A tryptophan in one of the target's helices marks this binding site, with a cluster of positively charged side chains close by. The target is a tetratricopeptide repeat protein from Pontibacter, possibly just one domain of it, and the binder is a 92-residue minibinder.

Target sequence: MLKKTNLYLLGLLCILQQVVLAQEIPDYTKVYHPVINHAELRVVKGKYEEALQAYEQAFASVPSPFARDYYNAAICAVLLQDRRKTFNYLENLVEKGVSLEYLEQQPVLDSLQETRKWRRFAKKYPKRRHKFDQKLNKELRADLDELYAQDQYFRQAKGGWRVHGDTIRKIEAANTLKLLNWIEEYGYPGEDLIGVADTLEQLPRFSIVIRRQTKARKGHDFTEVLMQAVQQGRMAPQPAAYLLDQQAGQNKYGSRAYVKVNCSTCEEEELGQIGDYLVMKISEEDQQKINERREKLGLEPLDDYRRKILFSTTDDRFKLNFTWSIMHYVVPSKEAAKVLLEGLTLKE

Starting binder: DDLEDLDSEIKRRAKEKAEESDDSDAEDLMKKELALPAVPIPPEMTEEEARDQIEEAIYRNFDIGDDPELIAAAEKAAEKLMAAARKLFASR

A model of the two together, with the target as the first chain:
């Protein structure tokens, strides 16, 4: 009798504990990023209505969708001539901090800018921008802007690296400590804290600190910060994969969809592959391991990723690429180019 | 799982090819262009940003100091890399 009463009480406590845990921020690598990848692959195939269905599923799954994903959904809606959805997505973009000026510069929106709905959207923009400005963590944003200014100052000063190399290294170390302290206090600075990057295809400027540390031989290990940021929807998985591959010194995620080799004296006739979109030579076994790691980070399989990035080289309406997905290497000579080309092959 | 980052693999292979030669002085080092890093330059970079990244690749990886011959060799290497970057920017 007493044991039955205790079992009911324990069962109730377990249910309550599960309910409390279900109120946590969802894991974006499970509910959001894979659905966005599916939407983008529908875009590549020109299936814009199917893409929008996936985008709307993703937007409903999390509290803070990415601005880039709203943008690509808006372009789908433009192409489907669904103005109600188009302007709903454009309003979401402004509320995430995308400026009207940035939107006006997008050629795919040129004809939409001639409409009465656009004029009303633009008239309401100052009020929506003010709403975003009130949500912004202004102190953190200003601190991150100053951190970036410190990173750049001596690199662009007279003499550059030659004269200021020691000071540049000291600033890199100081900036890393500052960023880690702010991440501990506020969490990773995502769009809801600091707004969007300069373009929807780039990371925010402060991320230069992470890029420098993941490049350095003895840099700070950002693995847990990056994984948590992706899971919490504070960083997109593709730029995170780039930083993780760079840090490991390994092709764990296949983050570079393509490589191009550039040399001022190289001629296609001599080297055969200059100017081509090349891929790293990868065994089938290694590709399978890459795809398993990609899936855990919320990314599409490597072949689908490459199709998406290749599509983006001929389509400028959508923002499916990320800055580092096509790696353009410059080399000083034909001999250096030949060495680099030995590990690369044409995409089949 | 022994997959390597493409950027690091390129640097490793270039360094290995250069180390097959004697690397005892600055002029010999700069003539061994295989020791110079392949530099990733996104095509949307400005020329100023590209030069910063190229200078970082040279001055961080080589101990040039105040030696005038090393400085001259470094500047020559930087201009070869910048010429490749300008060709890239012209094609974007």
């Amino acid at each position: 009798m007493l044991k039955k009463t205790n079992l009911y009480l324990l069962g109730l406590l377990c249910i309550l504990q599960q309910v409390v845990l279900a109120q946590e921020i969802p894991d974006y690598t499970k509910v959001y990023h894979p659905v966005i990848n599916h939407a983008e692959l529908r875009v590549v195939k020109g299936k814009y209505e199917e893409a929008l269905q996936a985008y709307e599923q993703a937007f409903a799954s999390v509290p803070s969708p990415f601005a880039r994903d709203y943008y690509n959904a808006a372009i789908c809606a433009v192409l489907l001539q669904d103005r109600r959805k188009t302007f709903n997505y454009l309003e979401n973009l402004v509320e995430k901090g995308v400026s009207l000026e940035y939107l006006e510069q997008q050629p795919v929106l040129d004809s939409l800018q001639e409409t009465r709905k656009w004029r009303r959207f633009a008239k309401k923009y100052p009020k929506r921008r003010h709403k975003f400005d009130q949500k912004l963590n202004k102190e953190l944003r200003a601190d991150l802007d100053e951190l970036y200014a410190q990173d750049q100052y001596f690199r662009q000063a007279k003499g550059g690296w030659r004269v200021h190399g020691d000071t540049i290294r000291k600033i890199e170390a100081a900036n890393t400590l500052k960023l880690l302290n702010w991440i501990e206090e506020y969490g990773y600075p995502g769009e809801d804290l600091i707004g969007v990057a300069d373009t929807l295809e780039q990371l925010p400027r402060f991320s230069i600190v992470i890029r420098r540390q993941t490049k350095a031989r003895k840099g700070h290990d950002f693995t847990e910060v990056l994984m948590q940021a992706v899971q919490q929807g504070r960083m997109a998985p593709q730029p995170a994969a780039y930083l993780l591959d760079q840090q490991a010194g390994q092709n764990k995620y296949g983050s570079r969809a393509y490589v191009k080799v550039n040399c001022s004296t190289c001629e296609e006739e001599e080297l055969g592959q200059i100017g081509d979109y090349l891929v790293m030579k990868i065994s089938e076994e290694d590709q399978q391991k890459i795809n398993e790691r990609r899936e855990k980070l919320g990314l599409e399989p490597l072949d689908d990723y490459r199709r998406k990035i290749l599509f983006s080289t001929t389509d400028d309406r959508f923002k499916l690429n990320f800055t580092w997905s096509i790696m353009h290497y410059v080399v000083p000579s034909k001999e250096a180019a030949k060495v680099l080309l030995e590990g690369l092959t044409l995409k089949e | 799982d022994d997959l390597e980052d493409l950027d690091s693999e390129i640097k490793r292979r270039a360094k290995e090819k250069a180390e097959e030669s004697d690397d005892s002085d600055a002029e010999d080092l700069m003539k061994k262009e295989l020791a110079l890093p392949a530099v990733p330059i996104p095509p949307e970079m400005t020329e100023e940003e590209a030069r910063d990244q190229i200078e970082e690749a040279i001055y961080r990886n080589f101990d040039i100091g105040d030696d005038p011959e090393l400085i001259a060799a470094a500047e020559k290497a930087a201009e070869k890399l910048m010429a490749a970057a300008r060709k890239l920017f012209a094609s974007r």

Every structure here, and every gain, loss or tie, is computed rather than measured.

That tryptophan is Trp161, and the binder's third helix lies against it. Elsewhere, a short binder strand pairs with the target strand carrying His328, Tyr329 and Val330, flanked by the binder's first and fourth helices. All mutations are in the binder.

## Variant 1: L3V and K87E

With the starting design as the baseline, L3V with K87E sharply lowers predicted affinity. In the binder's opening loop, Val3 keeps leucine's contacts with the target's Asn251 and Asp286. In the fourth helix, Lys87 donates a hydrogen bond to the backbone of target Cys263 and rests against Ser264, while glutamate only grazes both. A carboxylate cannot donate that bond, which may matter, but the two mutations are not tested separately. Both are dropped.

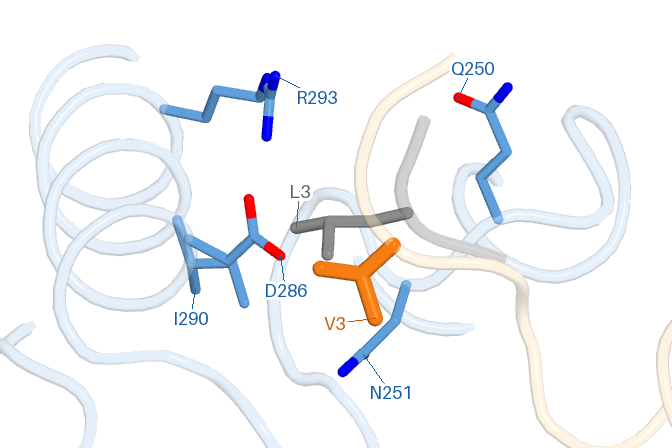
L3V near target Asn251 and Asp286, with the old side chain gray, the new one orange and target residues blue. Only one of the repeated predictions is pictured each time, with dashes for its possible hydrogen bonds; the text follows the consensus of the predictions, so the two can differ.

## Variant 2: L81M

L81M is predicted to be affinity-lowering. Leucine and methionine both reach from the fourth helix to the target's Val330, Val331 and Pro332, while neighboring contacts shuffle. The contacts offer no clear cause, though branched leucine may fit this nonpolar patch better than flexible methionine. Leu81 stays.

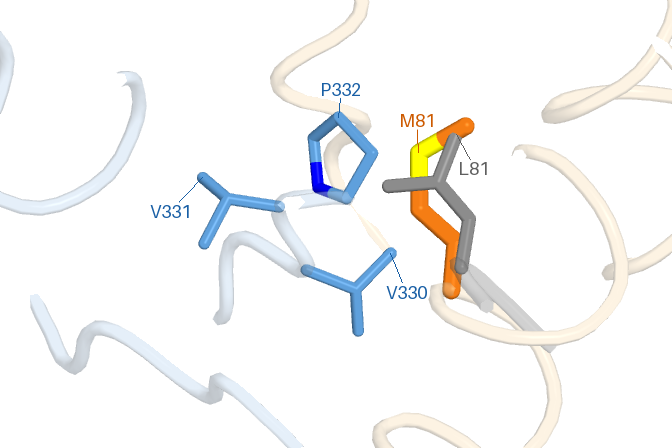
L81M beside target Val330, Val331 and Pro332.

## Variant 3: P40Q

The model says P40Q leaves the interface about as strong as before. Glutamine keeps this strand position's contacts with target Met327 and Tyr329 and adds a hydrogen bond to Tyr242. That bond may do little more than replace one to water. Pro40 stays.

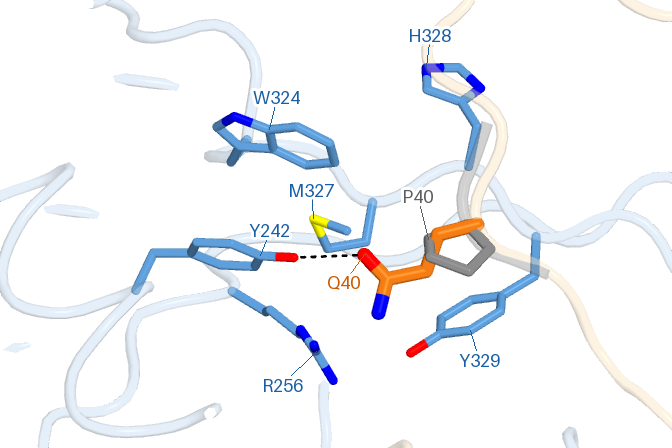
P40Q near target Tyr242, Met327 and Tyr329.

## Variant 4: L34Y, E55K and K80R

As far as predicted binding goes, L34Y with E55K and K80R is strongly detrimental. Beforehand, Leu34 in the second helix has no lasting target contact, Glu55 lies against the target's Trp161, and Lys80 against its Pro332. The mutant cannot be placed reliably on the target, so its contacts are unknown. Reversing a charge near the target's arginines could hurt, but no single mutation can be blamed, and none is kept.

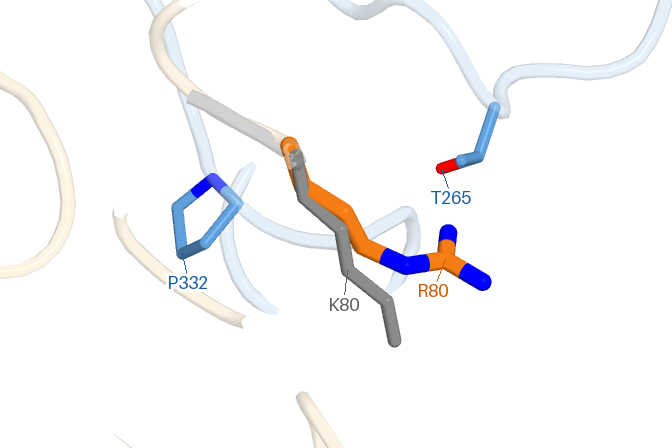
K80R near target Thr265 and Pro332.

## Variant 5: L3V, P42D and K80E

Against the best design so far, still the starting one, L3V with P42D and K80E raises predicted affinity. Val3 again preserves leucine's contacts, and Glu80 meets target Pro332 as lysine does. Asp42, just past the binder's strand, has less contact with target Thr323 than proline, while binder Leu6 picks up target Leu340. These small shifts do not explain the gain. All three mutations carry forward.

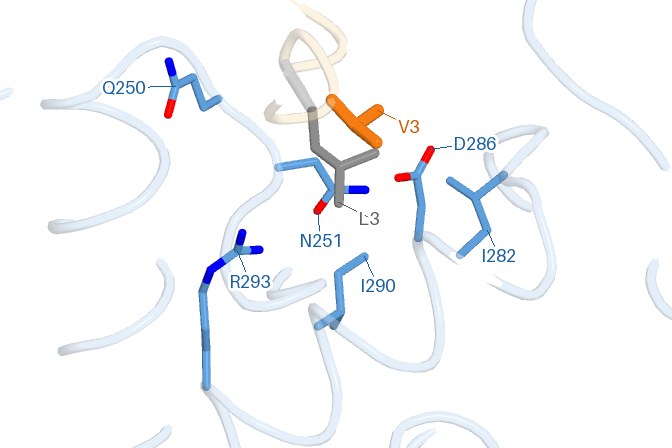
L3V near target Asn251, Ile282 and Asp286.

## Variant 6: E9W

E9W comes out as affinity-enhancing in the prediction. Glu9, in the first helix, only brushes the target's Met280 and Gly343, whereas tryptophan spreads across Val339, Leu340, Glu342 and Gly343. Binder Arg13 also trades its other contacts with Glu342 for a salt bridge. The broad ring probably covers nonpolar helix surface that glutamate leaves exposed, with glycine's missing side chain making room. Trp9 joins the best design so far.

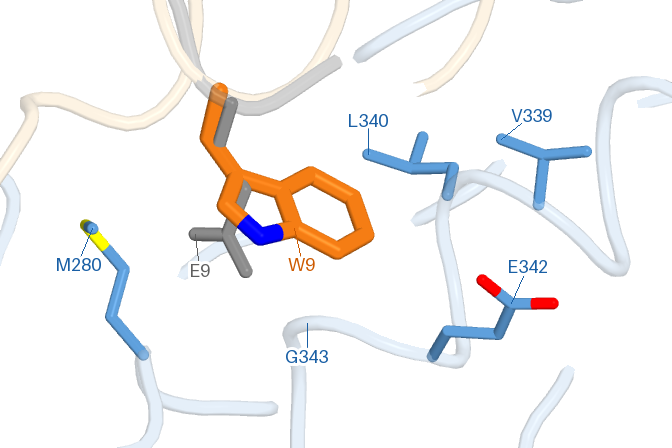
E9W beside target Val339, Leu340, Glu342 and Gly343.

## Variant 7: P37A and P43I

The model says P37A with P43I strengthens the interface. These loop positions flank the binder's strand. Ala37 gives up most of proline's contact with target Pro332, while Ile43 keeps the contact with His328. Farther off, binder Lys87 swaps its hydrogen bond to target Cys263 for a salt bridge with Glu267. Removing rigid prolines may let the segment settle better, though neither mutation can be credited alone. Both are kept.

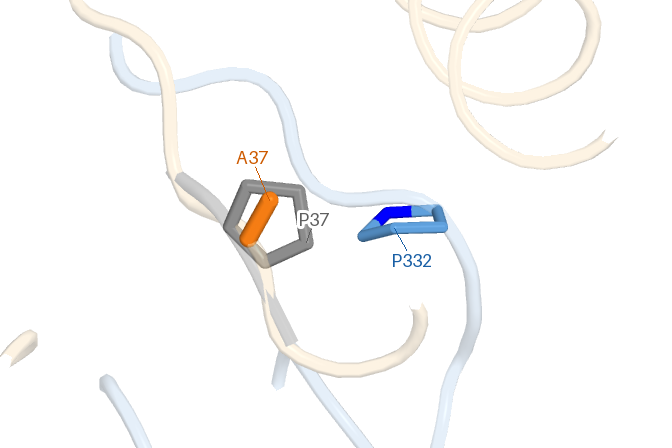
P37A near target Pro332.

## Variant 8: E4D and I41V

For predicted binding, E4D with I41V is roughly neutral. Either acid at loop position 4 only skims the target around Gln250. Val41 retains isoleucine's backbone hydrogen bond to target His328 and its contact with Val330, and now leans on His328 too. Both side chains are nonpolar and suit a strand, which probably explains the tolerance. Neither mutation is adopted.

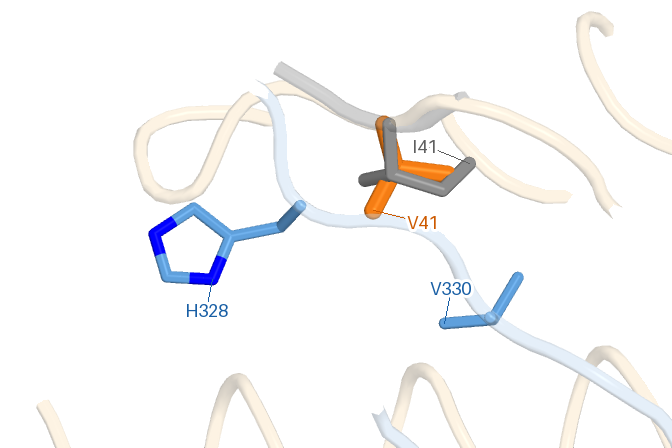
I41V beside target His328 and Val330.

## Variant 9: D5R and A38Y

Relative to the best design so far, D5R with A38Y lowers predicted affinity. Arg5 reaches target Gln246, but loses the opening loop's backbone hydrogen bond to Gly249 and brings a positive charge near Arg256. Just before the strand, Tyr38 meets target Tyr329, which alanine only grazes, while binder Trp9 loses touch with Leu340. Repulsion, crowding or the lost bond could each contribute. Both mutations are dropped.

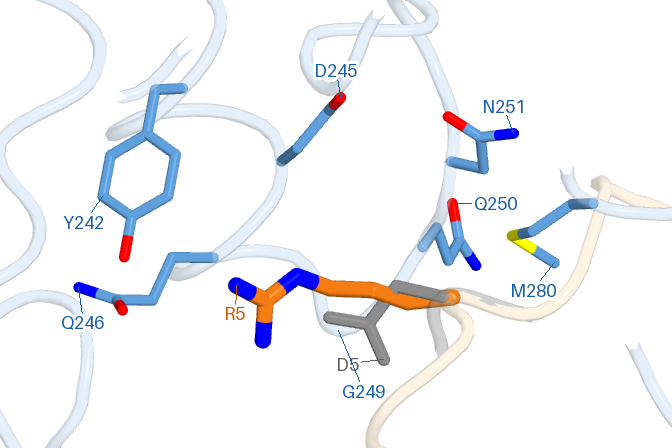
D5R near target Gln246, Gly249 and Gln250.

## Variant 10: I10T, I41L and D42N

The combination of I10T, I41L and D42N is predicted to be affinity-preserving. In the first helix, Thr10 still reaches target Leu340. Leu41 keeps the backbone bond to His328 and the contact with Val330, and Asn42 sits more firmly against Thr323 than aspartate does. Position 41 again appears content with a branched nonpolar side chain. None of the three is kept.

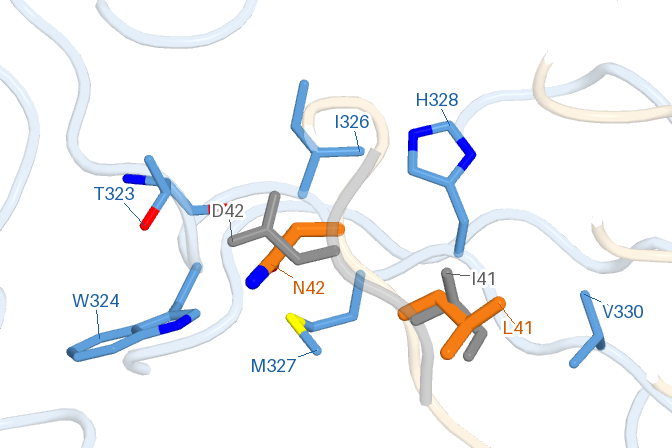
I41L and D42N near target Thr323, His328 and Val330.

## Variant 11: I43E and E56D

The model says I43E with E56D leaves interface strength essentially intact. Glu43 lies against target His328 as isoleucine does. In the third helix, the shorter Asp56 loses contact with Trp161 but retains glutamate's salt bridges to the target's Arg155, Arg212 and Lys215. Charge may count for more than length here. The best design so far is unchanged.

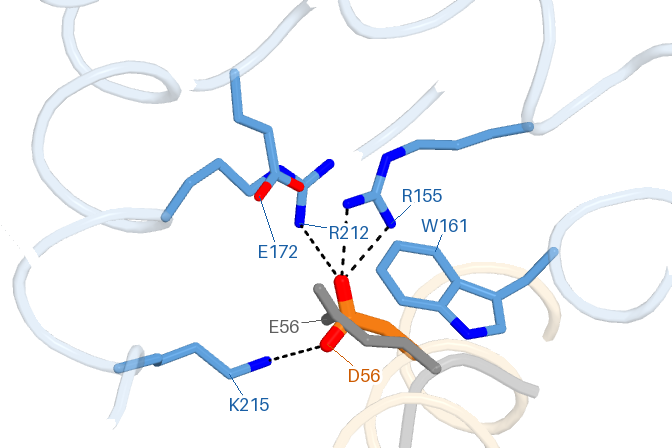
E56D among target Arg155, Trp161, Arg212 and Lys215.

## Variant 12: E55Q

As far as modelled binding goes, E55Q is about neutral. Glu55 hydrogen-bonds to the backbone of target Trp161, while glutamine only brushes Trp161 and Arg162. Neither that bond nor the negative charge appears essential, although removing a charge is milder than reversing it, as variant 4 does. Glu55 stays.

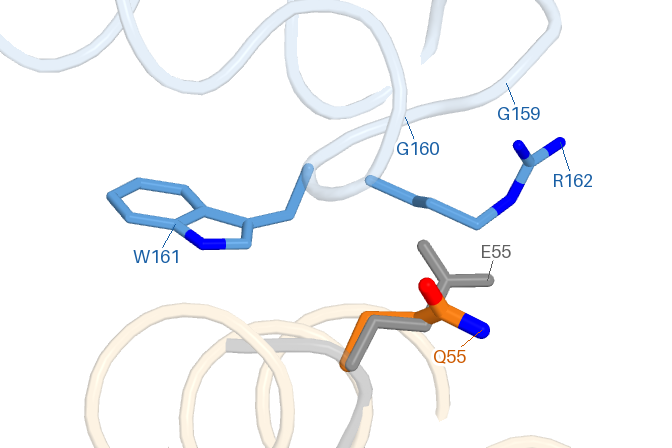
E55Q near target Trp161 and Arg162.

## Variant 13: V3A and E56D

Compared with the best design so far, V3A with E56D keeps predicted affinity near baseline. Ala3 sheds valine's packing against target Asn251 and Asp286 but holds the backbone hydrogen bond to Asn251, suggesting that the side chain adds little. Asp56 keeps its salt bridges and, this time, the Trp161 contact. Neither mutation carries forward.

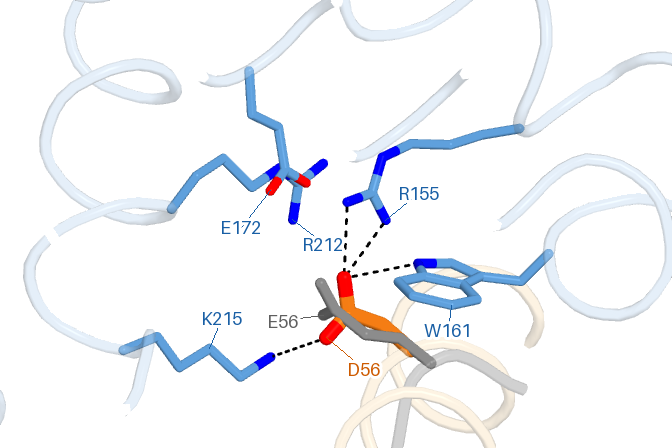
E56D beside target Arg155, Trp161, Arg212 and Lys215.

## Variant 14: A35F

A35F is computed to be affinity-preserving. Ala35, in the second helix, sits lightly near target Pro332, Ser333 and Ala336. With phenylalanine, a backbone hydrogen bond to Ser333 forms, but the ring finds no steady packing partner. Binder Leu36 loses Ala336, and Lys87 loses its salt bridge to Glu267, so gains and losses may cancel. Ala35 stays.

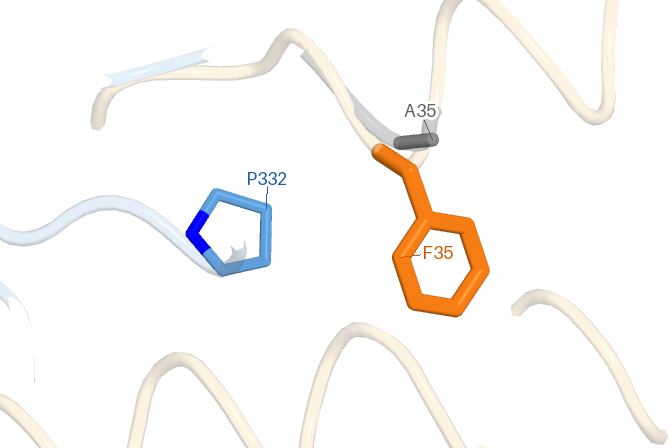
A35F near target Pro332.

## Variant 15: E80R

The model says E80R leaves the interface about equally strong. Arginine rests against target Pro332 as glutamate does, though binder Lys87 again loses its salt bridge. The contact probably uses the side chain's carbon stem and cares little about charge. That makes position 80 a less likely cause of the outcomes in variants 4 and 5. Glu80 stays.

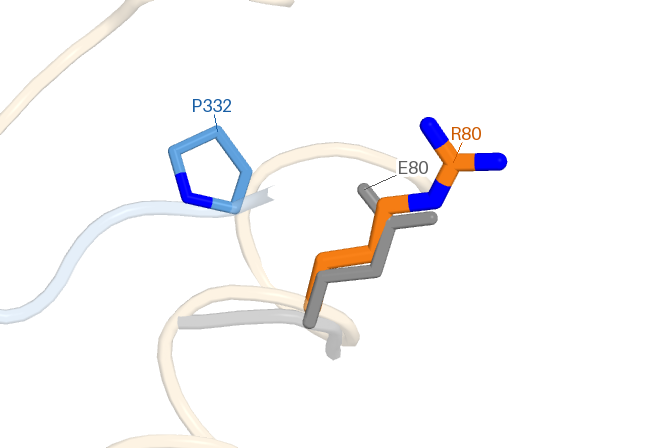
E80R beside target Pro332.

## Variant 16: A84W

For predicted binding, A84W is strongly detrimental. Ala84, in the fourth helix, fits against target Cys263 and Val330. Tryptophan touches both and adds Ser264, but binder Lys87 loses its hydrogen bonds to the backbone of Ser264 and Cys266, along with its salt bridge to Glu267. The ring probably wedges the helix away from this target loop. Ala84 stays.

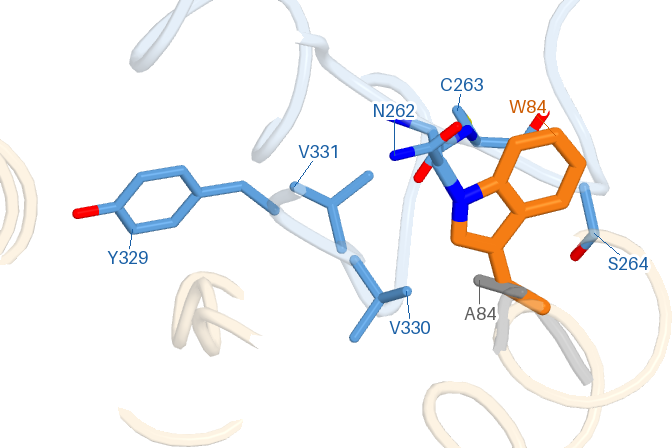
A84W near target Cys263, Ser264 and Val330.

## What this target wants

The best design overall is variant 7, carrying L3V, E9W, P37A, P42D, P43I and K80E. Its predicted binding is far better than the starting design's, and its interface is modelled with confidence.

Final binder: DDVEDLDSWIKRRAKEKAEESDDSDAEDLMKKELALAAVPIDIEMTEEEARDQIEEAIYRNFDIGDDPELIAAAEKAAEELMAAARKLFASR

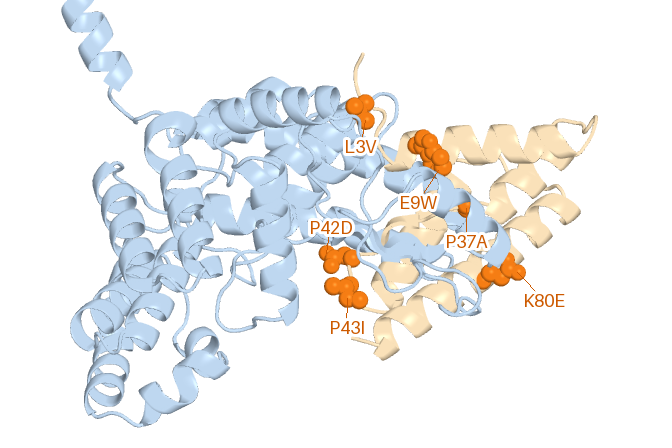
The final complex, with the target pale blue, the binder pale orange and side chains that differ from the start as orange spheres.

The predictions favor a binder strand whose positions 39 and 41 pair with the target's Val330 and His328, with a branched nonpolar side chain at 41. On the first helix they favor a broad aromatic at 9, the only mutation to improve predicted binding on its own. Beside it, the untested Leu6 fills a hydrophobic patch that includes target Val259, Met280 and Leu344.

On the fourth helix, the predictions favor leucine at 81, a small residue at 84 and, less certainly, lysine at 87 to engage the target loop around Ser264. On the third, either acid at 56 serves the target's Arg155, Arg212 and Lys215 next to Trp161, though no variant removes that charge. Positions 3, 35, 40 and 80 appear forgiving.

The clearest things to avoid are bulk at 84 and methionine at 81. Glutamate at 87, positive charges at 5 or 55, and tyrosine at 34 or 38 also deserve caution, although each appears only alongside other mutations in a variant predicted to bind less well.